The target is a glycosyltransferase family 4 protein from Rhodobacterales.

Target sequence: ETALKLMSVGRLVEKTGFDRLIAAMALLPQDLDWHWTHIGGGGLSDLLQDMAEDAGIAQRITWRGACDQPEVIAAMRASDLFVLPSRVAADGDRDGLPNVLMEAASQLLPILSTPVSAIPEFIDSGTHGLLSKDDPKALAEAILSLAHNPKMAQDMAEAALLRLRRDFGMDPGIAQLVTRLDTMLQGS

Starting antibody Fv, with each chain numbered sequentially: VH: EVQLVESGGGLVQPKGSLKLSCAASGFFFDIYAMNWVRQAPGKGLEWVARIEPESDDYATYYADSVKDRFTISRDDSQSMLYLQMNNLKTEDTAMYYCVREFLGREGEELVTYFSYWGQGTLVTVSA VL: DIQMTQSTSSLSASLGDRVTISCRASQDISKYLNWYQQKPDGTVKVLIYYASNLRSGVPSRFSGSGSGTDYSLTISNLEQEDIATYFCQQTYSFPPTFGGGTKLEIK

Modelled complex:
Amino acid sequence: ETALKLMSVGRLVEKTGFDRLIAAMALLPQDLDWHWTHIGGGGLSDLLQDMAEDAGIAQRITWRGACDQPEVIAAMRASDLFVLPSRVAADGDRDGLPNVLMEAASQLLPILSTPVSAIPEFIDSGTHGLLSKDDPKALAEAILSLAHNPKMAQDMAEAALLRLRRDFGMDPGIAQLVTRLDTMLQGS
Amino acid sequence: EVQLVESGGGLVQPKGSLKLSCAASGFFFDIYAMNWVRQAPGKGLEWVARIEPESDDYATYYADSVKDRFTISRDDSQSMLYLQMNNLKTEDTAMYYCVREFLGREGEELVTYFSYWGQGTLVTVSA
Amino acid sequence: DIQMTQSTSSLSASLGDRVTISCRASQDISKYLNWYQQKPDGTVKVLIYYASNLRSGVPSRFSGSGSGTDYSLTISNLEQEDIATYFCQQTYSFPPTFGGGTKLEIK
């Protein structure tokens, strides 16, 4: 049909793993039509953009910098796949469950992430999204699997939304996001 | 900017040993396979050794001419590549280049090439 | 091992000329062929990969062609900065092997 639209949100630092994602995108078949939009900046921004140029894929990536929540949600609604390739930092430091995963789930956006930190507490791989190893080959295989199986991807997105409502439904920010989605679907 | 800076070359007698180092910067070192390539004076290029990244268990490969004498290794935390050279022969006299490998795709084919090369470090094995 | 032969070891040409450098493999290598430039100061960079793909940042006057066992690198409109030695390399079968090189000089 049309290009696979990937998006990601996060700081451009070692623990967010976007270097692995760039390497993974460089391994995708050239005849796969895709575009990747990243929201967020950070200390590795210039280095990551240089890496994308070196790999010959810079023109297929949009680097948007920081955006407010309405802009992030709009980007999620315009996308086919959310990718968060988090890593454990060298010092073993860990984040809690990233809000961006809950935001993607609230918008019925299929999720590809990694089994680090608290992510597996929300995502059972194969049910609510896919959890891949953070190496480039594994990420590329997971992206291809989701690109070639849109029904599976949508089923997992629906399961993730259900889990979000059941386990996080009392969070006012999450409830508002889900309510706005329901309104848009009814009005369309 | 990608930089690969070799060091540790010098003059050594046959059967001696030498350890080469390559300091890498300007790229995410730990996801790339790394290589050593050498060039004897007035001659062409010869691939010497290869080490894969951690995701492929740091697998190592050697040219037949150096097998069992040379050992390639890496330290990803310091972005360093090494070549331990033992039982050196006069035929090992060469400029040794630290080389980064690129893996990508062209259509259905996986393609590879040596994307960045250092300036080299000279090893002279002379009696 | 696959042998790579560059039959011309040295080549002289004038500025503005069109120059073709040949490379022959000892067996079919299915376009798994790269071209490298080594400047007189020793600096090496990749120009062409997979027989005909131009590396980002390499001037468009460089082109590669060939299939099977026979490959060539062409430089159109030769410039002073093109003084270098050019090496082909196959990556079809392990170990990767290089041609003997073709040294290009400008008269």
């Amino acid at each position: 049909e049309t290009a696979l639209k990937l998006m990601s949100v996060g700081r451009l630092v070692e623990k967010t793993g976007f270097d692995r994602l760039i390497a993974a995108m460089a391994l995708l078949p050239q005849d796969l039509d895709w575009h990747w939009t990243h929201i967020g900046g950070g200390g590795l921004s210039d280095l990551l953009q240089d890496m994308a140029e070196d790999a010959g894929i810079a023109q297929r990536i949009t680097w948007r910098g920081a955006c407010d929540q309405p802009e992030v949600i709009a980007a999620m609604r315009a996308s086919d796949l959310f990718v968060l390739p988090s890593r454990v930092a060298a010092d073993g430091d860990r984040d809690g469950l990233p809000n961006v995963l809950m935001e993607a789930a609230s918008q019925l956006l299929p999720i590809l992430s990694t089994p680090v930190s608290a992510i597996p507490e929300f995502i059972d791989s194969g049910t609510h999204g896919l959890l891949s190893k953070d190496d480039p080959k594994a990420l590329a295989e997971a992206i291809l699997s989701l690109a070639h199986n849109p029904k599976m991807a949508q089923d997992m997105a629906e399961a993730a939304l259900l889990r979000l409502r059941r386990d996080f439904g009392m969070d006012p920010g999450i409830a508002q996001l889900v309510t706005r989605l329901d309104t848009m679907l009814q009005g369309s | 900017e990608v930089q690969l800076v070799e060091s540790g070359g010098g003059l050594v007698q046959p059967k001696g040993s030498l350890k080469l180092s390559c300091a890498a910067s300007g790229f995410f070192f730990d996801i790339y396979a790394m290589n050593w390539v050498r060039q004897a004076p007035g001659k062409g290029l010869e691939w010497v050794a290869r080490i894969e990244p951690e995701s492929d268990d740091y697998a190592t490969y050697y040219a037949d001419s150096v097998k069992d004498r040379f050992t390639i290794s890496r330290d990803d935390s310091q972005s360093m590549l090494y070549l331990q050279m033992n039982n050196l022969k006069t035929e090992d006299t060469a400029m040794y280049y630290c080389v980064r490998e690129f893996l990508g795709r062209e259509g259905e084919e996986l393609v590879t090439y040596f994307s960045y090369w250092g300036q080299g470090t000279l090893v002279t094995v002379s009696a | 091992d696959i042998q790579m032969t560059q039959s011309t070891s040295s080549l002289s040409a004038s500025l503005g000329d069109r120059v073709t450098i040949s490379c022959r493999a000892s067996q079919d290598i299915s376009k798994y062929l790269n071209w490298y430039q080594q400047k007189p100061d020793g600096t090496v960079k990749v120009l062409i990969y997979y027989a005909s793909n131009l590396r980002s940042g390499v001037p468009s006057r460089f082109s590669g062609s060939g299939s099977g066992t026979d490959y060539s690198l062409t430089i159109s409109n030769l410039e002073q900065e093109d003084i270098a030695t050019y090496f082909c390399q196959q990556t079809y079968s392990f170990p990767p092997t290089f041609g003997g090189g073709t040294k290009l000089e400008i008269k």

All structures and binding outcomes described here are computational predictions rather than measurements.

## Round 1: heavy S55L

This substitution replaces a CDR-H2 serine that rests against target D135. It tends to worsen predicted binding greatly, and no reliable pose emerges. A purely nonpolar side chain may be a poor neighbour for the aspartate.

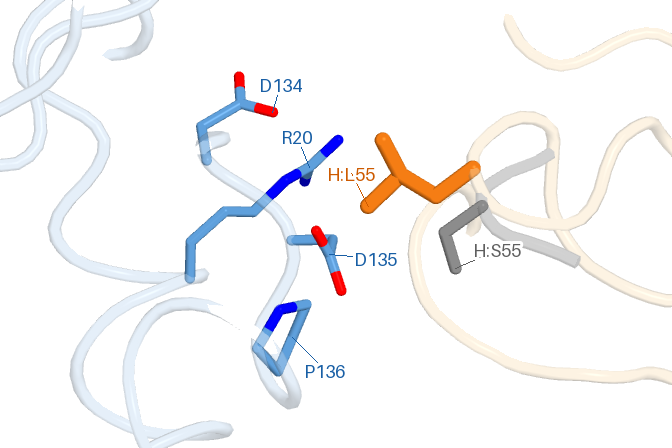
Heavy S55L near target R20, D134, D135 and P136, with the old side chain gray, the new one orange and target residues blue. In every panel, a dashed line is a polar contact in that particular model; the discussion ignores those that don't recur across predictions.

## Round 2: heavy F102Y

Heavy F102, in CDR-H3, lies against target A55. Predicted affinity after F102Y stands below that of the current lead, still the starting design. The pose is uncertain, but the added hydroxyl may suit this nonpolar contact poorly.

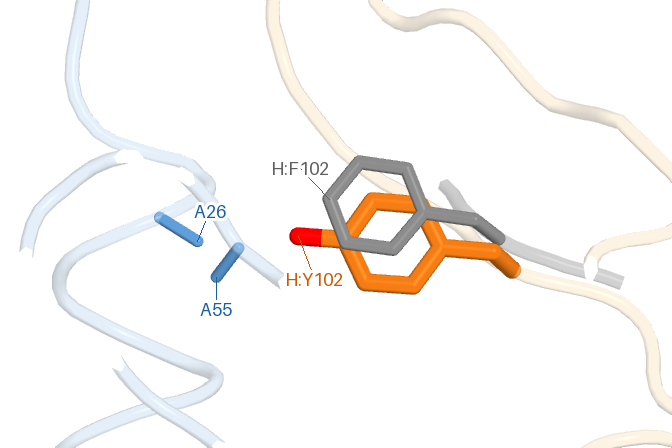
Heavy F102Y with target A26 and A55.

## Round 3: heavy R105Y

Heavy R105, also in CDR-H3, runs along target L27, L28 and P29, hydrogen-bonds to the L27 backbone, and bonds to Q30 through its own backbone. Set against the current lead, R105Y is predicted to bind far more weakly. The model cannot place it with confidence; a rigid ring probably cannot reproduce arginine's flexible reach and hydrogen bonding.

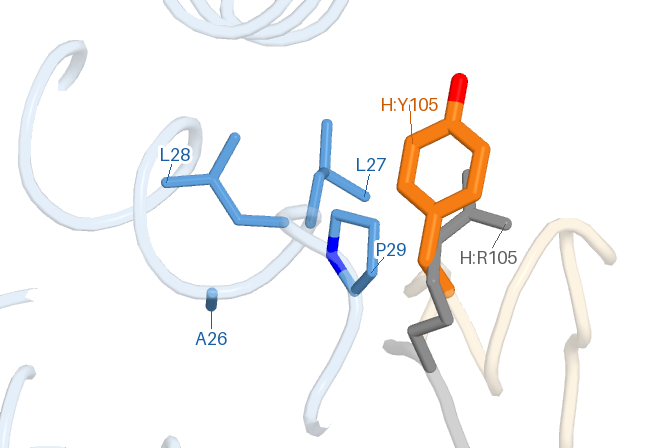
Heavy R105Y with target A26, L27, L28 and P29.

## Round 4: heavy G104T

The neighbouring heavy G104 only grazes target A26 and L27. The computed verdict on G104T is greatly improved binding, and the variant becomes the current lead. Threonine hydrogen-bonds to the A26 backbone, while light R55 gains a bond to the backbone of target D54. The new hydroxyl probably anchors the loop, and replacing glycine may also stiffen it.

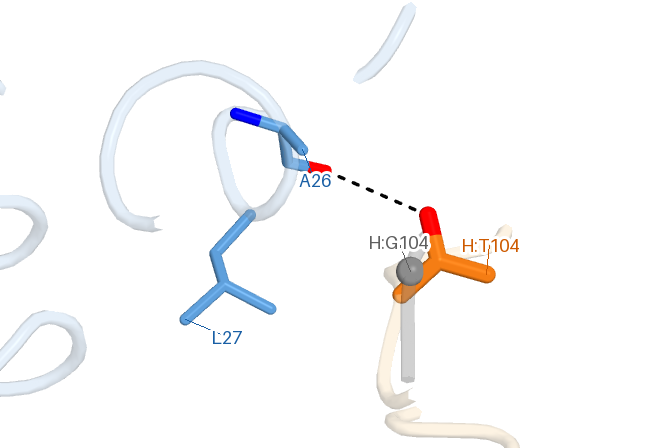
Heavy G104T with target A26 and L27.

## Round 5: light R55E

Light R55, in CDR-L2, holds target D54 through a salt bridge and that backbone bond. Reversing its charge with R55E tends to worsen modelled binding. Both interactions vanish and the glutamate sits near D54, so repulsion presumably replaces attraction.

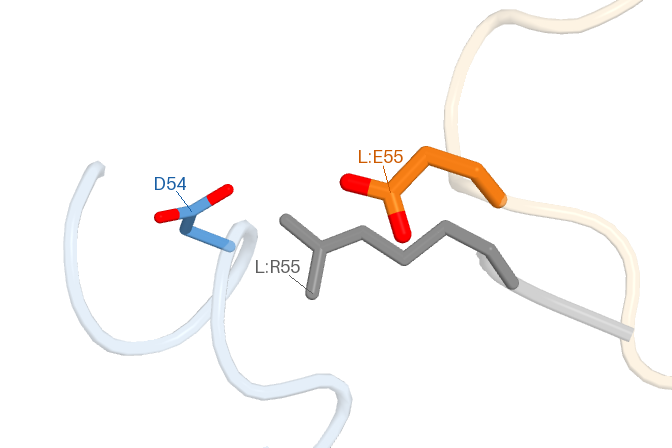
Light R55E with target D54.

## Round 6: heavy F28Y/S55Y

Heavy F28, in CDR-H1, nestles among target D19, L44, L47, L48 and M51, while heavy S55 touches D135. Expected affinity after F28Y/S55Y falls far below that of the current lead, with no dependable pose. Burying a hydroxyl among leucines and methionine could be costly, but this round alone cannot separate the substitutions.

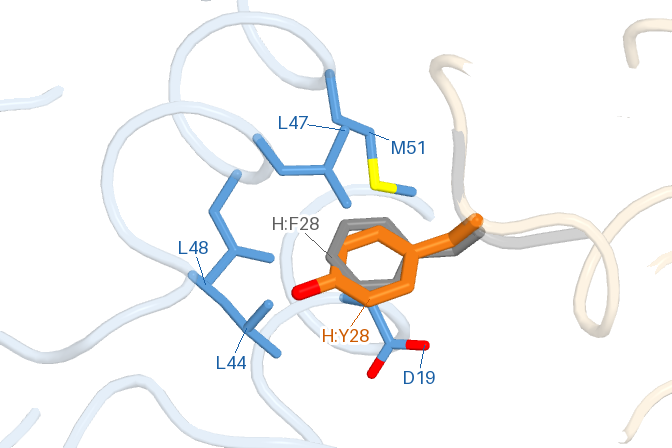
Heavy F28Y with target D19, L44, L47, L48 and M51.

## Round 7: heavy L110M

Heavy L110, in CDR-H3, makes marginal contact with target L27. In the model, the L110M variant binds about as well as the current lead, and it is not retained. Methionine settles against L27 and heavy D30 gains a salt bridge to target R87, but these additions bring no evident benefit.

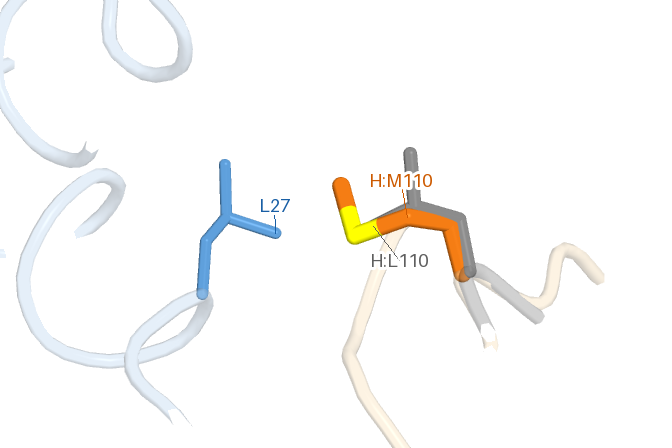
Heavy L110M with target L27.

## Round 8: heavy F28Y/Y32F

This pair alters heavy F28, in its largely hydrophobic patch, and heavy Y32, which brushes target M51 and D54. The predicted verdict is sharply reduced binding, and the pose is unresolved. Suspicion falls on F28Y, shared with round 6, although Y32F may contribute.

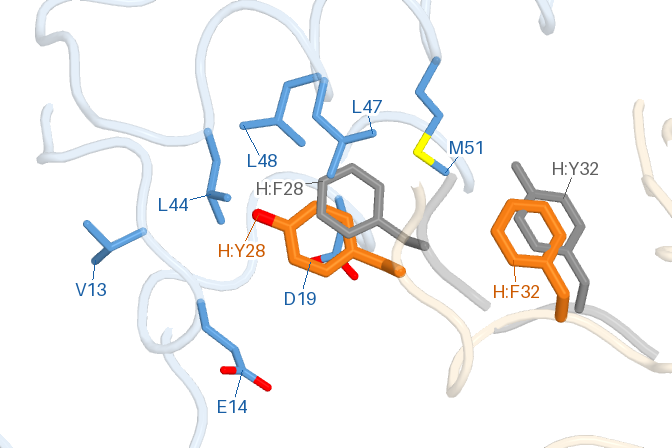
Heavy F28Y/Y32F with target V13, E14, D19, L44, L47, L48 and M51.

## Round 9: heavy S55Y

Consider S55Y alone, replacing the serine beside target D135. It tends to improve predicted binding and joins G104T in the current lead. Tyrosine contacts both D135 and P136. A flat ring suits proline, and tyrosine keeps a polar group, which may explain why it fares better than leucine did in the starting design. The result also points to F28Y as the source of the loss in round 6.

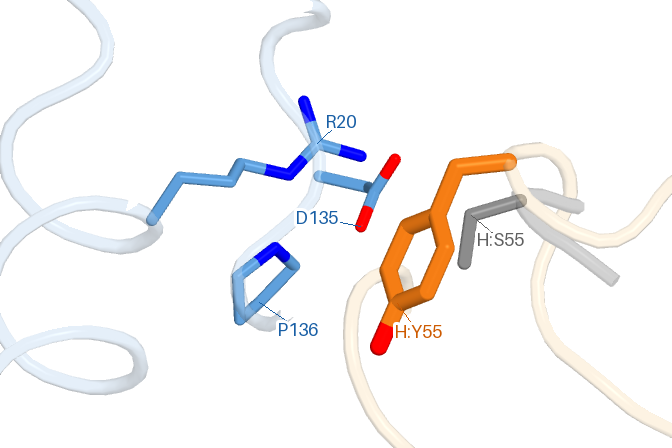
Heavy S55Y with target R20, D135 and P136.

## Round 10: heavy R105W

Heavy R105 still lines target L27 to P29 and bonds to the L27 backbone and Q30. Computed affinity after R105W stands far below that of the current lead, and no trustworthy pose is found. As with tyrosine, aromatic surface seems unable to replace a slender hydrogen-bond donor.

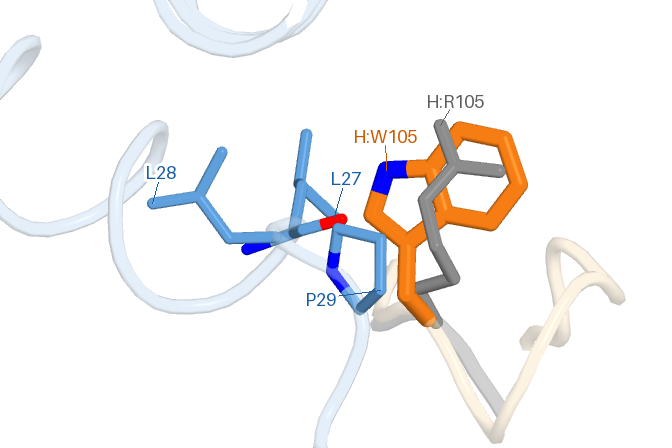
Heavy R105W, laid onto the earlier design's pose, with target L27, L28 and P29.

## Round 11: heavy T104M

Heavy T104 supplies the hydrogen bond to the target A26 backbone. Compared with the current lead, T104M is predicted to be far inferior. Methionine only skims A26, L27 and A55. Heavy L103 also loses contact with target K137, heavy Y116 stops packing against D54, and light R55 loses its backbone bond. Since glycine and methionine both trail threonine, a compact hydroxyl-bearing side chain appears to seat the loop best.

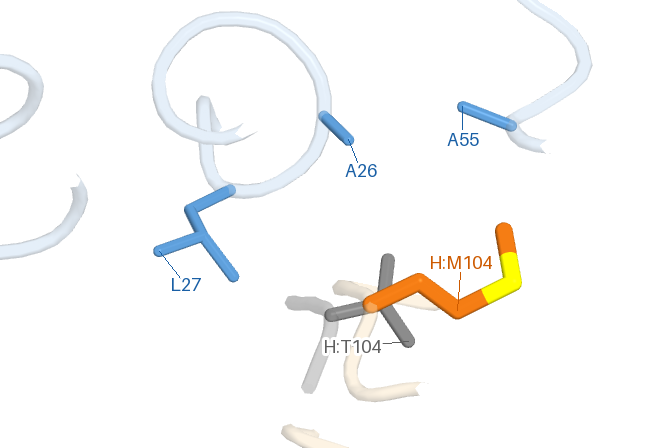
Heavy T104M with target A26, L27 and A55.

## Round 12: heavy D56E

Heavy D56, in CDR-H2, forms a salt bridge with target K137. The modelled verdict on D56E is essentially unchanged binding, and aspartate stays. Glutamate keeps the bridge, suggesting that the flexible lysine accommodates either length.

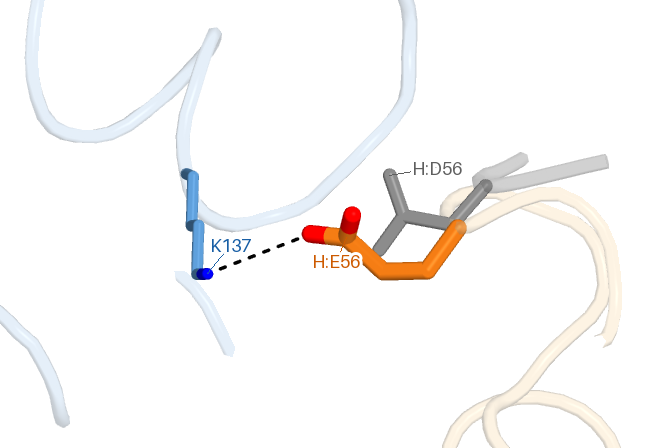
Heavy D56E with target K137.

## Round 13: heavy R100S

Heavy R100, in CDR-H3, pairs its charge with target D54. Shortening it to serine tends to worsen predicted binding severely. Serine makes no stable contact with the target, and the lost salt bridge is the likely cause.

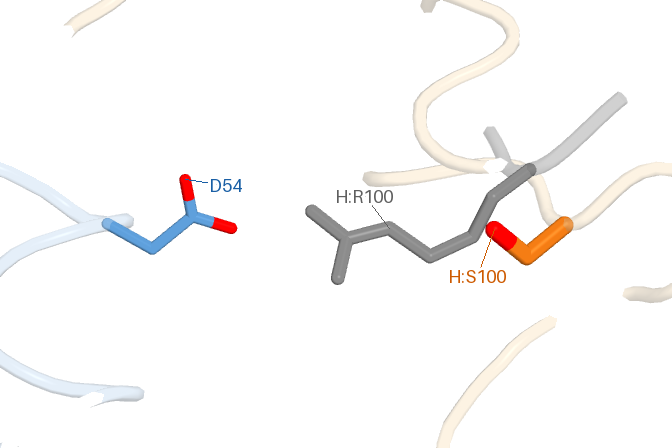
Heavy R100S with target D54.

## Round 14: heavy L110R

This substitution returns to the leucine at the edge of target L27. Expected affinity after L110R stands below that of the current lead. Arginine lies against target K137, and the meeting of positive charges may explain a penalty that neutral methionine avoids.

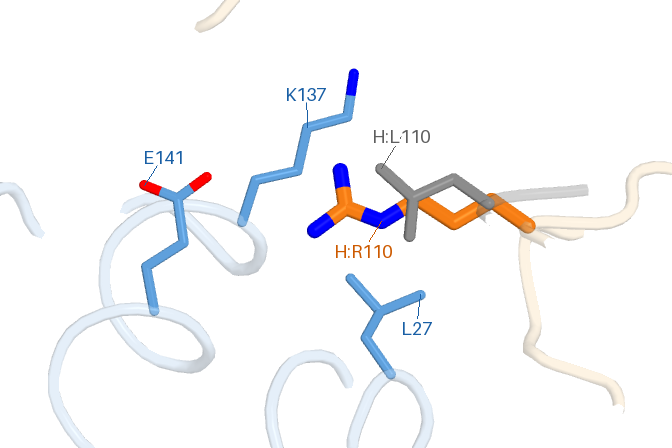
Heavy L110R with target L27, K137 and E141.

## Round 15: heavy I31L/E106P

In the current lead, heavy I31 of CDR-H1 contacts target R20 and M51, and heavy E106 of CDR-H3 hydrogen-bonds to Q30. The I31L/E106P variant is computed to bind better and becomes the current lead. Leucine keeps R20 and exchanges M51 for D19 and P136, while proline scarcely reaches Q30. Better packing or a stiffer loop could be responsible, but neither substitution can be credited alone.

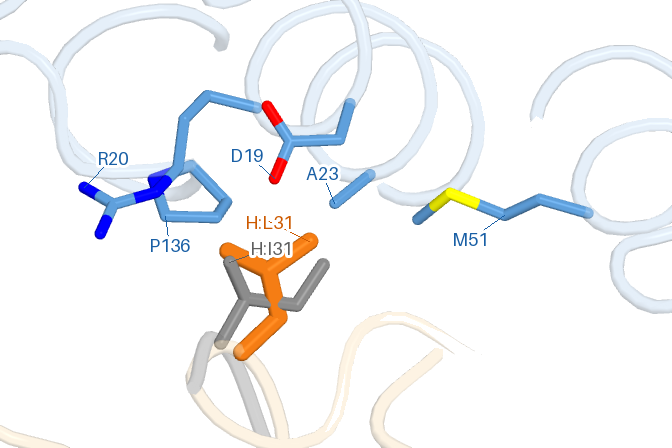
Heavy I31L with target D19, R20, A23, M51 and P136.

## Round 16: heavy L31D/Y116H

Heavy L31 sits against target D19, R20 and P136, while heavy Y116 of CDR-H3 both contacts and hydrogen-bonds to D54. The predicted verdict on L31D/Y116H is greatly reduced binding, without a credible pose. Aspartate could repel D19 and histidine could fall short of D54, but their effects cannot be separated.

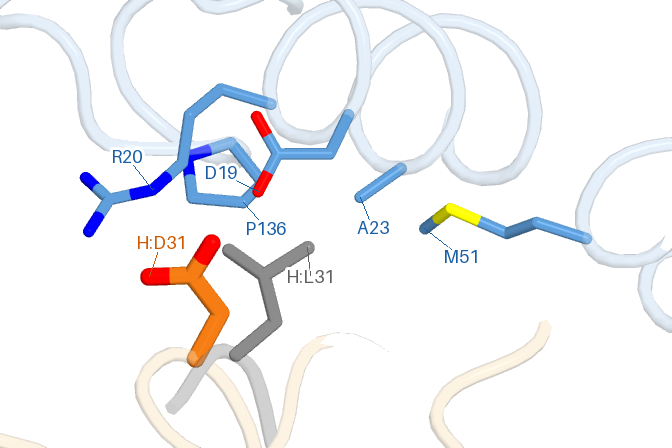
Heavy L31D, laid onto the earlier design's pose, with target D19, R20, A23, M51 and P136.

## The final design and the target's preferences

The best design carries heavy I31L/S55Y/G104T/E106P and is predicted to bind far better than the start, with a confidently modelled interface.

Final sequence: VH: EVQLVESGGGLVQPKGSLKLSCAASGFFFDLYAMNWVRQAPGKGLEWVARIEPEYDDYATYYADSVKDRFTISRDDSQSMLYLQMNNLKTEDTAMYYCVREFLTRPGEELVTYFSYWGQGTLVTVSA VL: DIQMTQSTSSLSASLGDRVTISCRASQDISKYLNWYQQKPDGTVKVLIYYASNLRSGVPSRFSGSGSGTDYSLTISNLEQEDIATYFCQQTYSFPPTFGGGTKLEIK

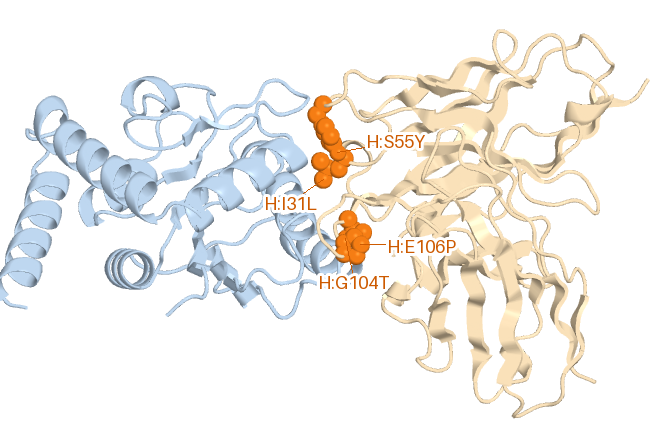
The final complex, with the target pale blue, the binder pale orange and side chains that differ from the start as orange spheres.

The predictions favor phenylalanine at heavy 28, against target L44, L47, L48 and M51, and at heavy 102, against A55. Target D54 calls for arginines at heavy 100 and light 55, with heavy Y116 as a further partner. Along target L27 to P29, arginine is preferred at heavy 105. Threonine is favored at heavy 104, although its bond to A26 is not evident in the final model.

Near target D135 and P136, the predictions favor tyrosine at heavy 55, while either acidic residue at heavy 56 pairs with K137. Heavy D30 bridges to target R20 and R87 but remains untested, and heavy L31 and P106 are supported only as a pair.

The predictions disfavor hydroxyls on the two phenylalanines, aromatics at heavy 105, methionine at heavy 104, leucine at heavy 55 and the L31D/Y116H combination. They also argue against removing either arginine from D54, or placing like charges beside D54 or K137.